Designing a nanobody against the PH domain of exocyst complex component 8

The target is the PH domain of human exocyst complex component 8: YLVYNGDLVEYDADHMAQLQRVHGFLMNDCLLVATWLPQRRGMYRYNALYSLDGLAVVNVKDNPPMKDMFKLLMFPESRIFQAENAKIKREWLEVLEDTKR

The starting binder is this nanobody, numbered sequentially rather than by an antibody scheme: QVQLVESGGGLVQPGGSLRLSCAASGFTFSYHQMNWVRQPPGKGLEWVSAIENSGSTTYYADSVEGRFTIIRDNDKKMVYLQMTSLKTEDTAVYYCARVSVEMGEEIRVYYEPEGQGTQVTVSS

Co-folded model of the target and the binder:
Amino acid sequence: YLVYNGDLVEYDADHMAQLQRVHGFLMNDCLLVATWLPQRRGMYRYNALYSLDGLAVVNVKDNPPMKDMFKLLMFPESRIFQAENAKIKREWLEVLEDTKR
Amino acid sequence: QVQLVESGGGLVQPGGSLRLSCAASGFTFSYHQMNWVRQPPGKGLEWVSAIENSGSTTYYADSVEGRFTIIRDNDKKMVYLQMTSLKTEDTAVYYCARVSVEMGEEIRVYYEPEGQGTQVTVSS
Repeated sequence: YLVYNGDLVEYDADHMAQLQRVHGFLMNDCLLVATWLPQRRGMYRYNALYSLDGLAVVNVKDNPPMKDMFKLLMFPESRIFQAENAKIKREWLEVLEDTKR
Repeated sequence: QVQLVESGGGLVQPGGSLRLSCAASGFTFSYHQMNWVRQPPGKGLEWVSAIENSGSTTYYADSVEGRFTIIRDNDKKMVYLQMTSLKTEDTAVYYCARVSVEMGEEIRVYYEPEGQGTQVTVSS
């Protein structure tokens, strides 16, 4: 069942650039990452699905202009996301850790 | 148990205004993007608007942008849809909804009405 969902902005740390806007759907056992379908407002295109068992969530310390970020690790993949603000980042970190347990 | 209770619909003339309300309970309201969807007579569900968890970011279907405003109050667990410049094509049953995810061979993301909806009729 769905526990939490919200928008995130994916960030490319190697090029110090915003990659894309995504939407995260946290279920009780997995995390679905999806993107918008521009021709069909309110529709999402599948991007990735992660089992929580193998997913690590890492805080990214604020270093302006890079703030409100966290990292998802699913070997060998690593993806960095920026939340809307510090409160939303904290919610993501809390809910991801609570749901993984 | 999850409940979404819509209200505020009615009969209005073209060009008129209405404000719809949705009272939420049974889930952590602030954890979820909230949406308005509508079902015109004899048609399927049509997405109308979305509002992110904090209330700061909003999205609208092209057909309603500039006329409708979505607002949420996380303390009161309420979602609102302020409708202005109403047209006859806005006639529908309006529902607030969370996003649902169907897990299977194919993954589907959709909006599932959980309440009875509220009827909006725009007619001369």

All structures and binding changes described here are computed predictions, not laboratory measurements.

Q: Is the Glu52Gln/Arg108Thr variant predicted to bind more tightly than the starting design?

A: No, predicted binding is essentially unchanged, so the starting design remains the running best. The binder's Glu52 hydrogen-bonds to the backbone of target Asp7, placing like charges close together. Glutamine keeps that bond without the charge, yet the pair of mutations brings no evident gain. Binder position 108 has no lasting target contact either way.

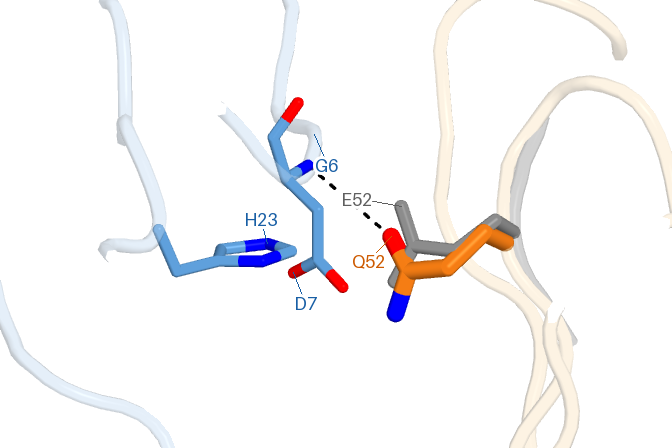
Glu52Gln beside target Gly6, Asp7 and His23, with the old side chain gray, the new one orange and target residues blue. Only one of the repeated predictions is pictured each time, with dashes for its possible hydrogen bonds; only those that persist from model to model count as bonds in the text.

Q: So if I introduce Tyr31Ile/Val109Met, does predicted binding go down?

A: Yes, it drops. The binder's Tyr31 rests against target Tyr4, and its Val109 against target Phe25 and Tyr44. Isoleucine gives up an aromatic ring and methionine adds length, so either could spoil the fit. The variant cannot be placed reliably on the target, which leaves the cause open.

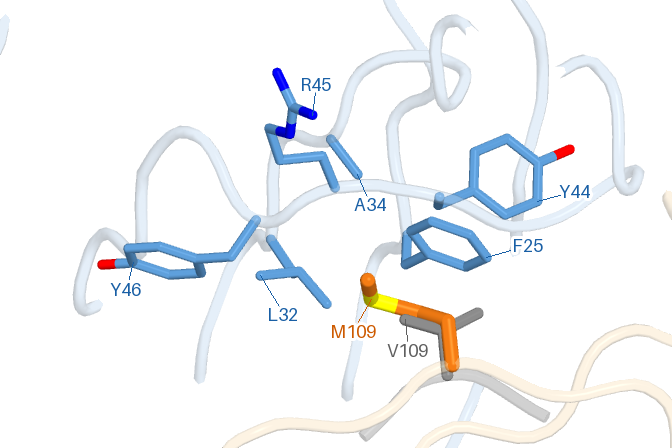
Val109Met among target Phe25, Leu32, Tyr44 and Tyr46.

Q: Is Glu52His/Val101Trp favourable or unfavourable for modelled binding?

A: Strongly unfavourable. The binder's Val101 nestles against target Phe25, Met27 and Leu32, where tryptophan may simply be too large. Histidine could also disturb the backbone hydrogen bond to target Asp7. No trustworthy bound structure emerges to help separate these effects.

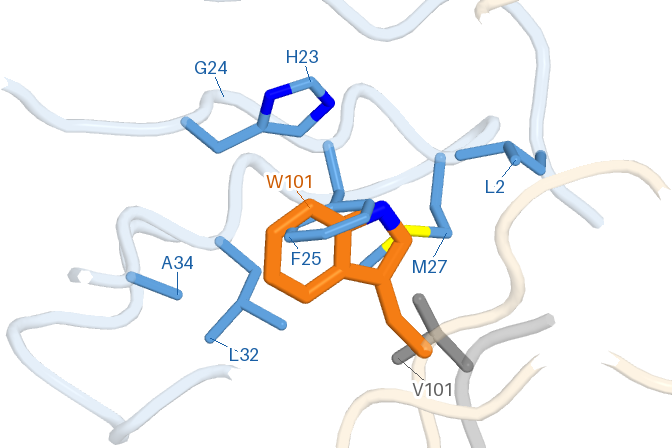
Val101Trp, with the variant laid onto the earlier design's pose, near target Phe25, Met27 and Leu32.

Q: Plainly, does Tyr31Met/Val99Met help or harm predicted binding?

A: It harms it greatly. Flexible methionines replace the ring lying against target Tyr4 and the compact valine touching target Phe25. The new contacts are uncertain, but the result suggests that hydrophobic character is insufficient without a suitable shape.

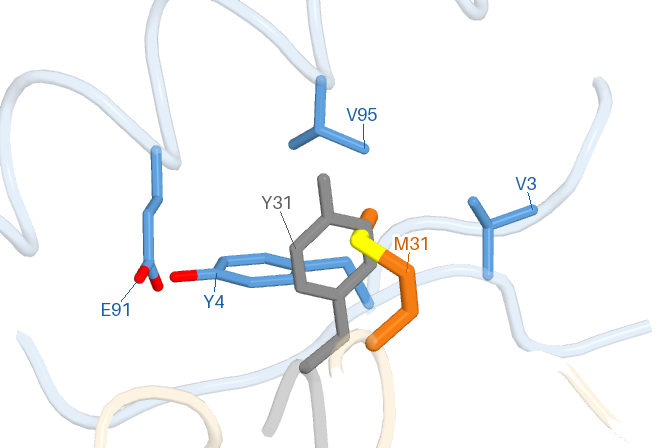
Tyr31Met beside target Val3, Tyr4, Glu91 and Val95.

Q: Is Tyr31Gln/His32Tyr expected to bind more tightly than the running best?

A: No; predicted binding is far weaker. The binder's His32 touches target Leu2 and hydrogen-bonds to the backbone of target Val3, while its Tyr31 pairs backbone to backbone with target Asn5. Changing both neighbours may loosen the hold on this stretch of strand, though the variant's position is too uncertain to show it.

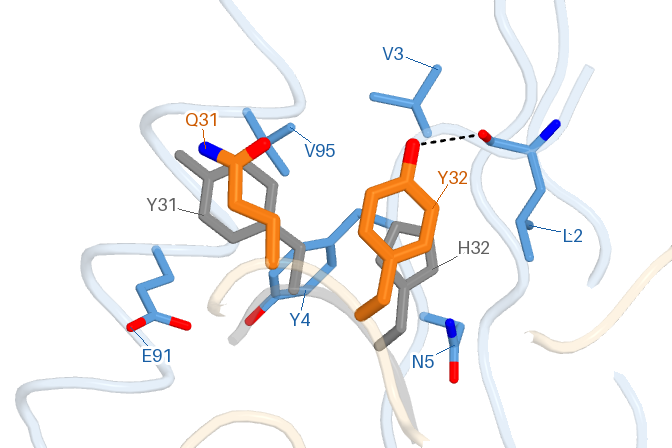
Tyr31Gln/His32Tyr alongside target Leu2, Val3, Tyr4 and Asn5.

Q: If I introduce Tyr59Leu/Tyr111Thr, does computed binding go down?

A: Yes, it falls. The binder's Tyr59 hydrogen-bonds to target Asp7 and leans on target Trp36, while its Tyr111 bonds to the backbone of target Gly42. Leucine has neither ring nor hydroxyl, and threonine is probably too short to reach. This is inference, since the variant has no dependable bound arrangement.

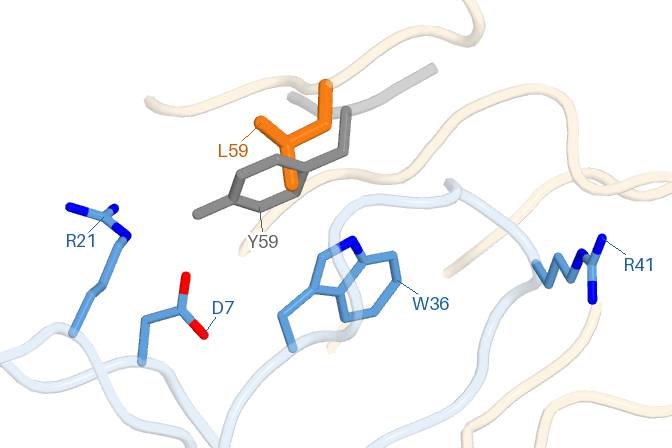
Tyr59Leu near target Asp7, Arg21, Trp36 and Arg41.

Q: Should we expect Tyr31Val/Asn53Tyr to be favourable or unfavourable for binding?

A: Very unfavourable, in the prediction. Both original residues hydrogen-bond to the backbone of target Asn5. Valine removes the ring beside target Tyr4, and tyrosine puts a bulky group where a small amide sat. Either might explain why no convincing complex forms in the model.

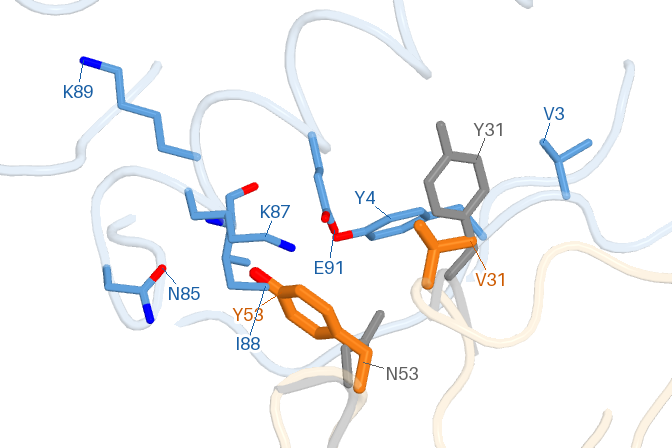
Tyr31Val/Asn53Tyr, with the variant laid onto the earlier design's pose, near target Tyr4, Asn85, Ile88 and Glu91.

Q: Does Ser56Tyr/Tyr111Ala help or harm modelled binding?

A: It harms it. The binder's small Ser56 hydrogen-bonds to target Glu84, and tyrosine may crowd that loop. Alanine at binder position 111 removes the ring that lies against target Gly42. Both explanations are tentative, because the variant's placement is unresolved.

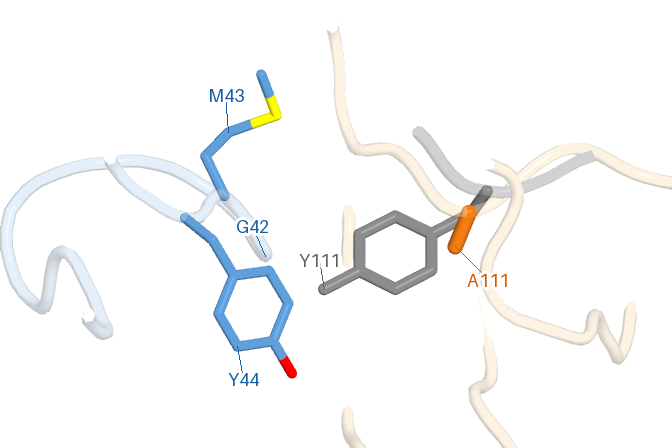
Tyr111Ala beside target Gly42, Met43 and Tyr44.

Q: Does the Glu52Asp/Tyr59Phe variant bind more tightly than the running best in the prediction?

A: No, it is essentially unchanged. Aspartate keeps both the backbone bond to target Asp7 and the nearby like charge. Phenylalanine stays against target Trp36 but loses the hydrogen bond to target Asp7, suggesting that the hydroxyl is dispensable here. Nearby, binder Asn53 gains a bond to target Tyr4, and binder Ser54 trades its bond to target Glu84 for contact with target Ile88.

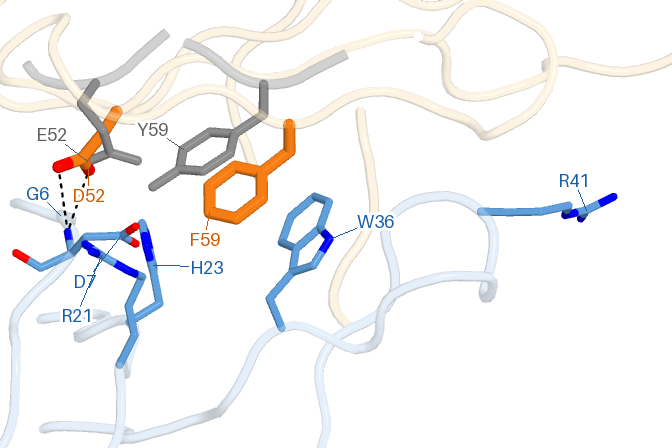
Glu52Asp/Tyr59Phe near target Gly6, Asp7 and Trp36.

Q: So if I introduce Glu52Gln/Val109Ile, does predicted binding go down?

A: No, it goes up, and this variant becomes the running best. Isoleucine keeps valine's contacts with target Phe25 and Tyr44, and its extra carbon lets it reach target Leu32. Glutamine holds the backbone of target Asp7 without repulsion. Since Glu52Gln made no clear difference alongside Arg108Thr, fuller hydrophobic packing is the likelier cause, although Val109Ile is not tested alone.

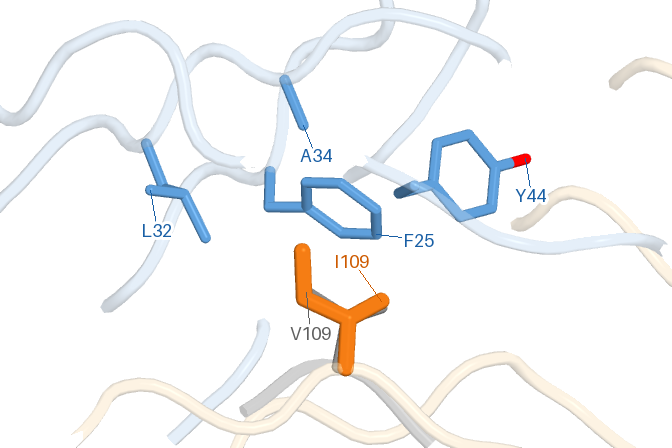
Val109Ile among target Phe25, Leu32, Ala34 and Tyr44.

Q: Is Tyr31Thr/Ser56Asn favourable or unfavourable for computed binding?

A: Markedly unfavourable. In the running best, Tyr31 spans target Tyr4 and the helix residue Val95, which threonine is probably too small to do. Asparagine may also fail to reproduce serine's hydrogen bond to target Glu84. The modelled complex is too doubtful to confirm either idea.

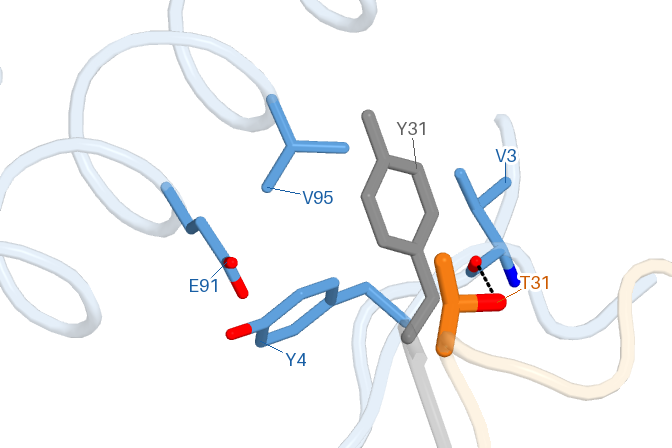
Tyr31Thr near target Tyr4, Glu91 and Val95.

Q: Plainly, does Ile107Val/Ile109Val help or harm predicted binding?

A: It harms it. Each side chain loses just one carbon, but binder residue 107 no longer reaches target Tyr46, and residue 109 no longer reaches target Leu32. New contacts elsewhere, with target Trp36 and Pro38, apparently do not compensate. This hydrophobic surface seems to reward being closely filled.

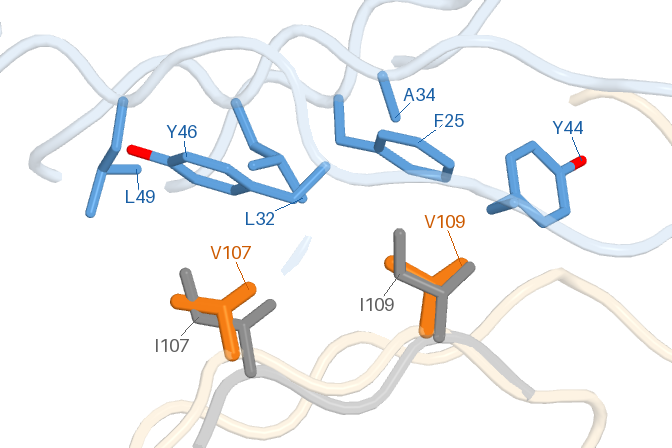
Ile107Val/Ile109Val against target Phe25, Leu32, Tyr44 and Tyr46.

Q: Is Tyr31Val/Thr57Tyr predicted to bind more tightly than the running best?

A: No; it comes out far weaker, with no reliable placement on the target. The binder's Thr57 only grazes target Glu84, so there is little contact to lose, although tyrosine could crowd the site. Every variant replacing binder Tyr31 has fared poorly, which points toward its ring, but each has carried a second mutation.

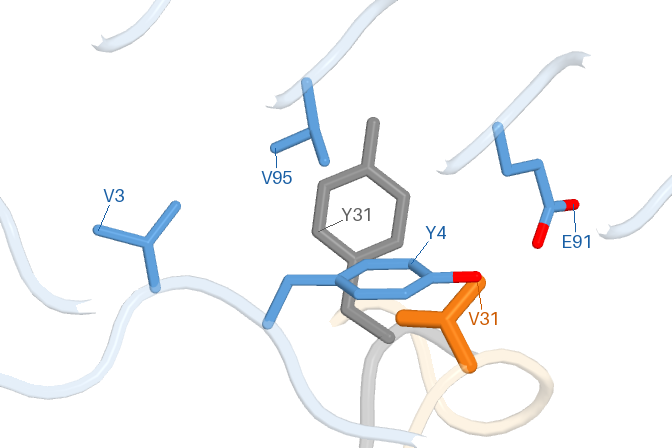
Tyr31Val beside target Val3, Tyr4, Glu91 and Val95.

Q: If I introduce Ser56Thr/Met103Leu, does modelled binding go down?

A: No, it rises, and both mutations join the running best. Threonine keeps the hydrogen bond to target Glu84, while leucine shifts the contact of binder position 103 from target Leu49 to Met27. Elsewhere, binder Thr57 gains a hydrogen bond to target Glu84, and target Arg41 gains a backbone hydrogen bond with binder Tyr60 and a salt bridge with binder Asp62. The branched replacements may seat the binder better, but their shares cannot be separated.

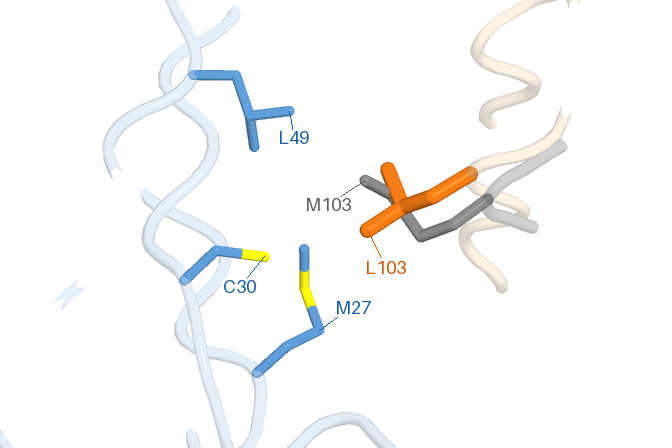
Met103Leu near target Met27, Cys30 and Leu49.

Q: Is Ser54Gly/Gly55Glu favourable or unfavourable for predicted binding?

A: Favourable, and both are carried forward. Binder Gly54 now hydrogen-bonds to target Glu84 through its backbone, as does binder Thr56, while the new Glu55 only brushes that residue. Glycine's flexibility may let the loop turn its backbone toward the carboxylate, though neither mutation is isolated. Binder Tyr31 also gains contact with target Glu91, while the recently gained bonds to target Arg41 disappear.

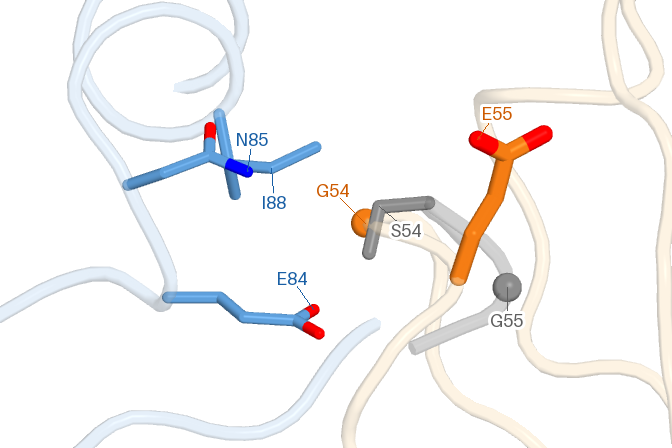
Ser54Gly/Gly55Glu beside target Glu84, Asn85 and Ile88.

Q: Does Gly54Ser/Tyr111Pro help or harm computed binding?

A: It harms it. The restored serine bonds to target Glu84, but binder Thr56 and Thr57 lose their backbone bonds to that residue. Proline, meanwhile, gives up tyrosine's hold on target Gly42 and finds no stable substitute. Either loss could account for the decline.

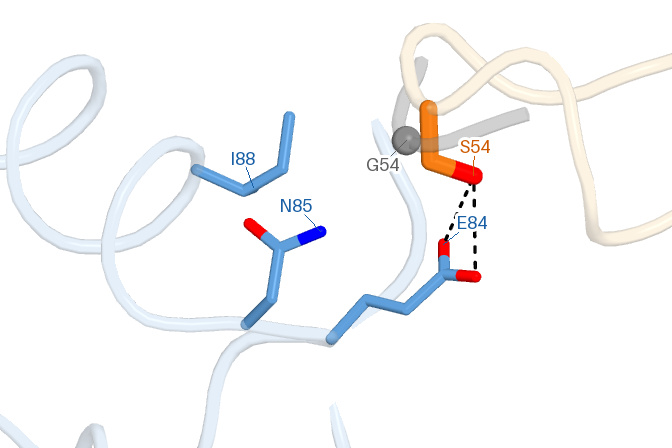
Gly54Ser near target Glu84, Asn85 and Ile88.

Q: Is Gly54Val/Ile107Val expected to bind more tightly than the running best?

A: No; predicted binding is weaker. Binder Val54 presses against target Glu84 and Ile88, but binder positions 54 and 56 lose their hydrogen bonds to that glutamate, and binder Gln52 loses its bond to target Asp7. Binder Val107 still touches target Leu32 and Tyr46 this time, so disruption around position 54 seems the likelier cause.

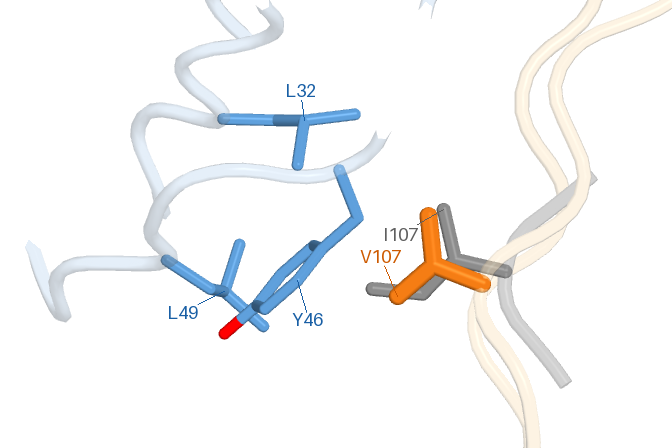
Ile107Val beside target Leu32, Tyr46 and Leu49.

The best design overall carries Glu52Gln/Ser54Gly/Gly55Glu/Ser56Thr/Met103Leu/Val109Ile. It is predicted to bind far better than the starting design, and its interface is modelled with confidence.

Its sequence is: QVQLVESGGGLVQPGGSLRLSCAASGFTFSYHQMNWVRQPPGKGLEWVSAIQNGETTTYYADSVEGRFTIIRDNDKKMVYLQMTSLKTEDTAVYYCARVSVELGEEIRIYYEPEGQGTQVTVSS

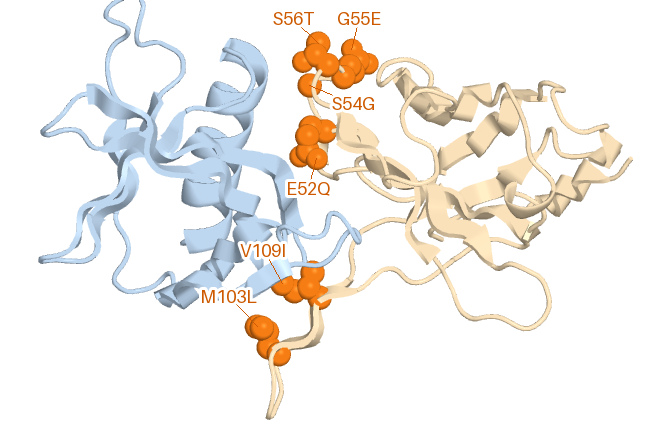
The whole final complex, with the target pale blue, the binder pale orange and side chains that differ from the start as orange spheres.

What, then, does this target want? Over its hydrophobic surface of Phe25, Met27, Leu32, Tyr44 and Tyr46, the predictions favour branched aliphatic side chains of closely matched size: Val99, Val101, Leu103, Ile107 and Ile109 in the binder. Variants that trim the isoleucines, put methionine at 99 or 109, or put tryptophan at 101 all fare worse.

Along the target strand from Tyr4 to Asp7, they favour keeping binder Tyr31, with His32, Gln33 and Asn53 supplying hydrogen bonds. Glutamine at binder position 52 avoids a like charge beside target Asp7, though acidic residues are tolerated. Aromatic rings appear preferred at binder position 59, against target Trp36, and at 111, where tyrosine holds target Gly42.

Around target Glu84, the predictions favour a binder loop offering backbone and hydroxyl hydrogen bonds, with glycine at 54 and threonines at 56 and 57. Because the mutations come in pairs, these single-position preferences remain inferences. Together they argue against crowding that loop, removing the interface's aromatic rings, or overfilling or underfilling the hydrophobic surface.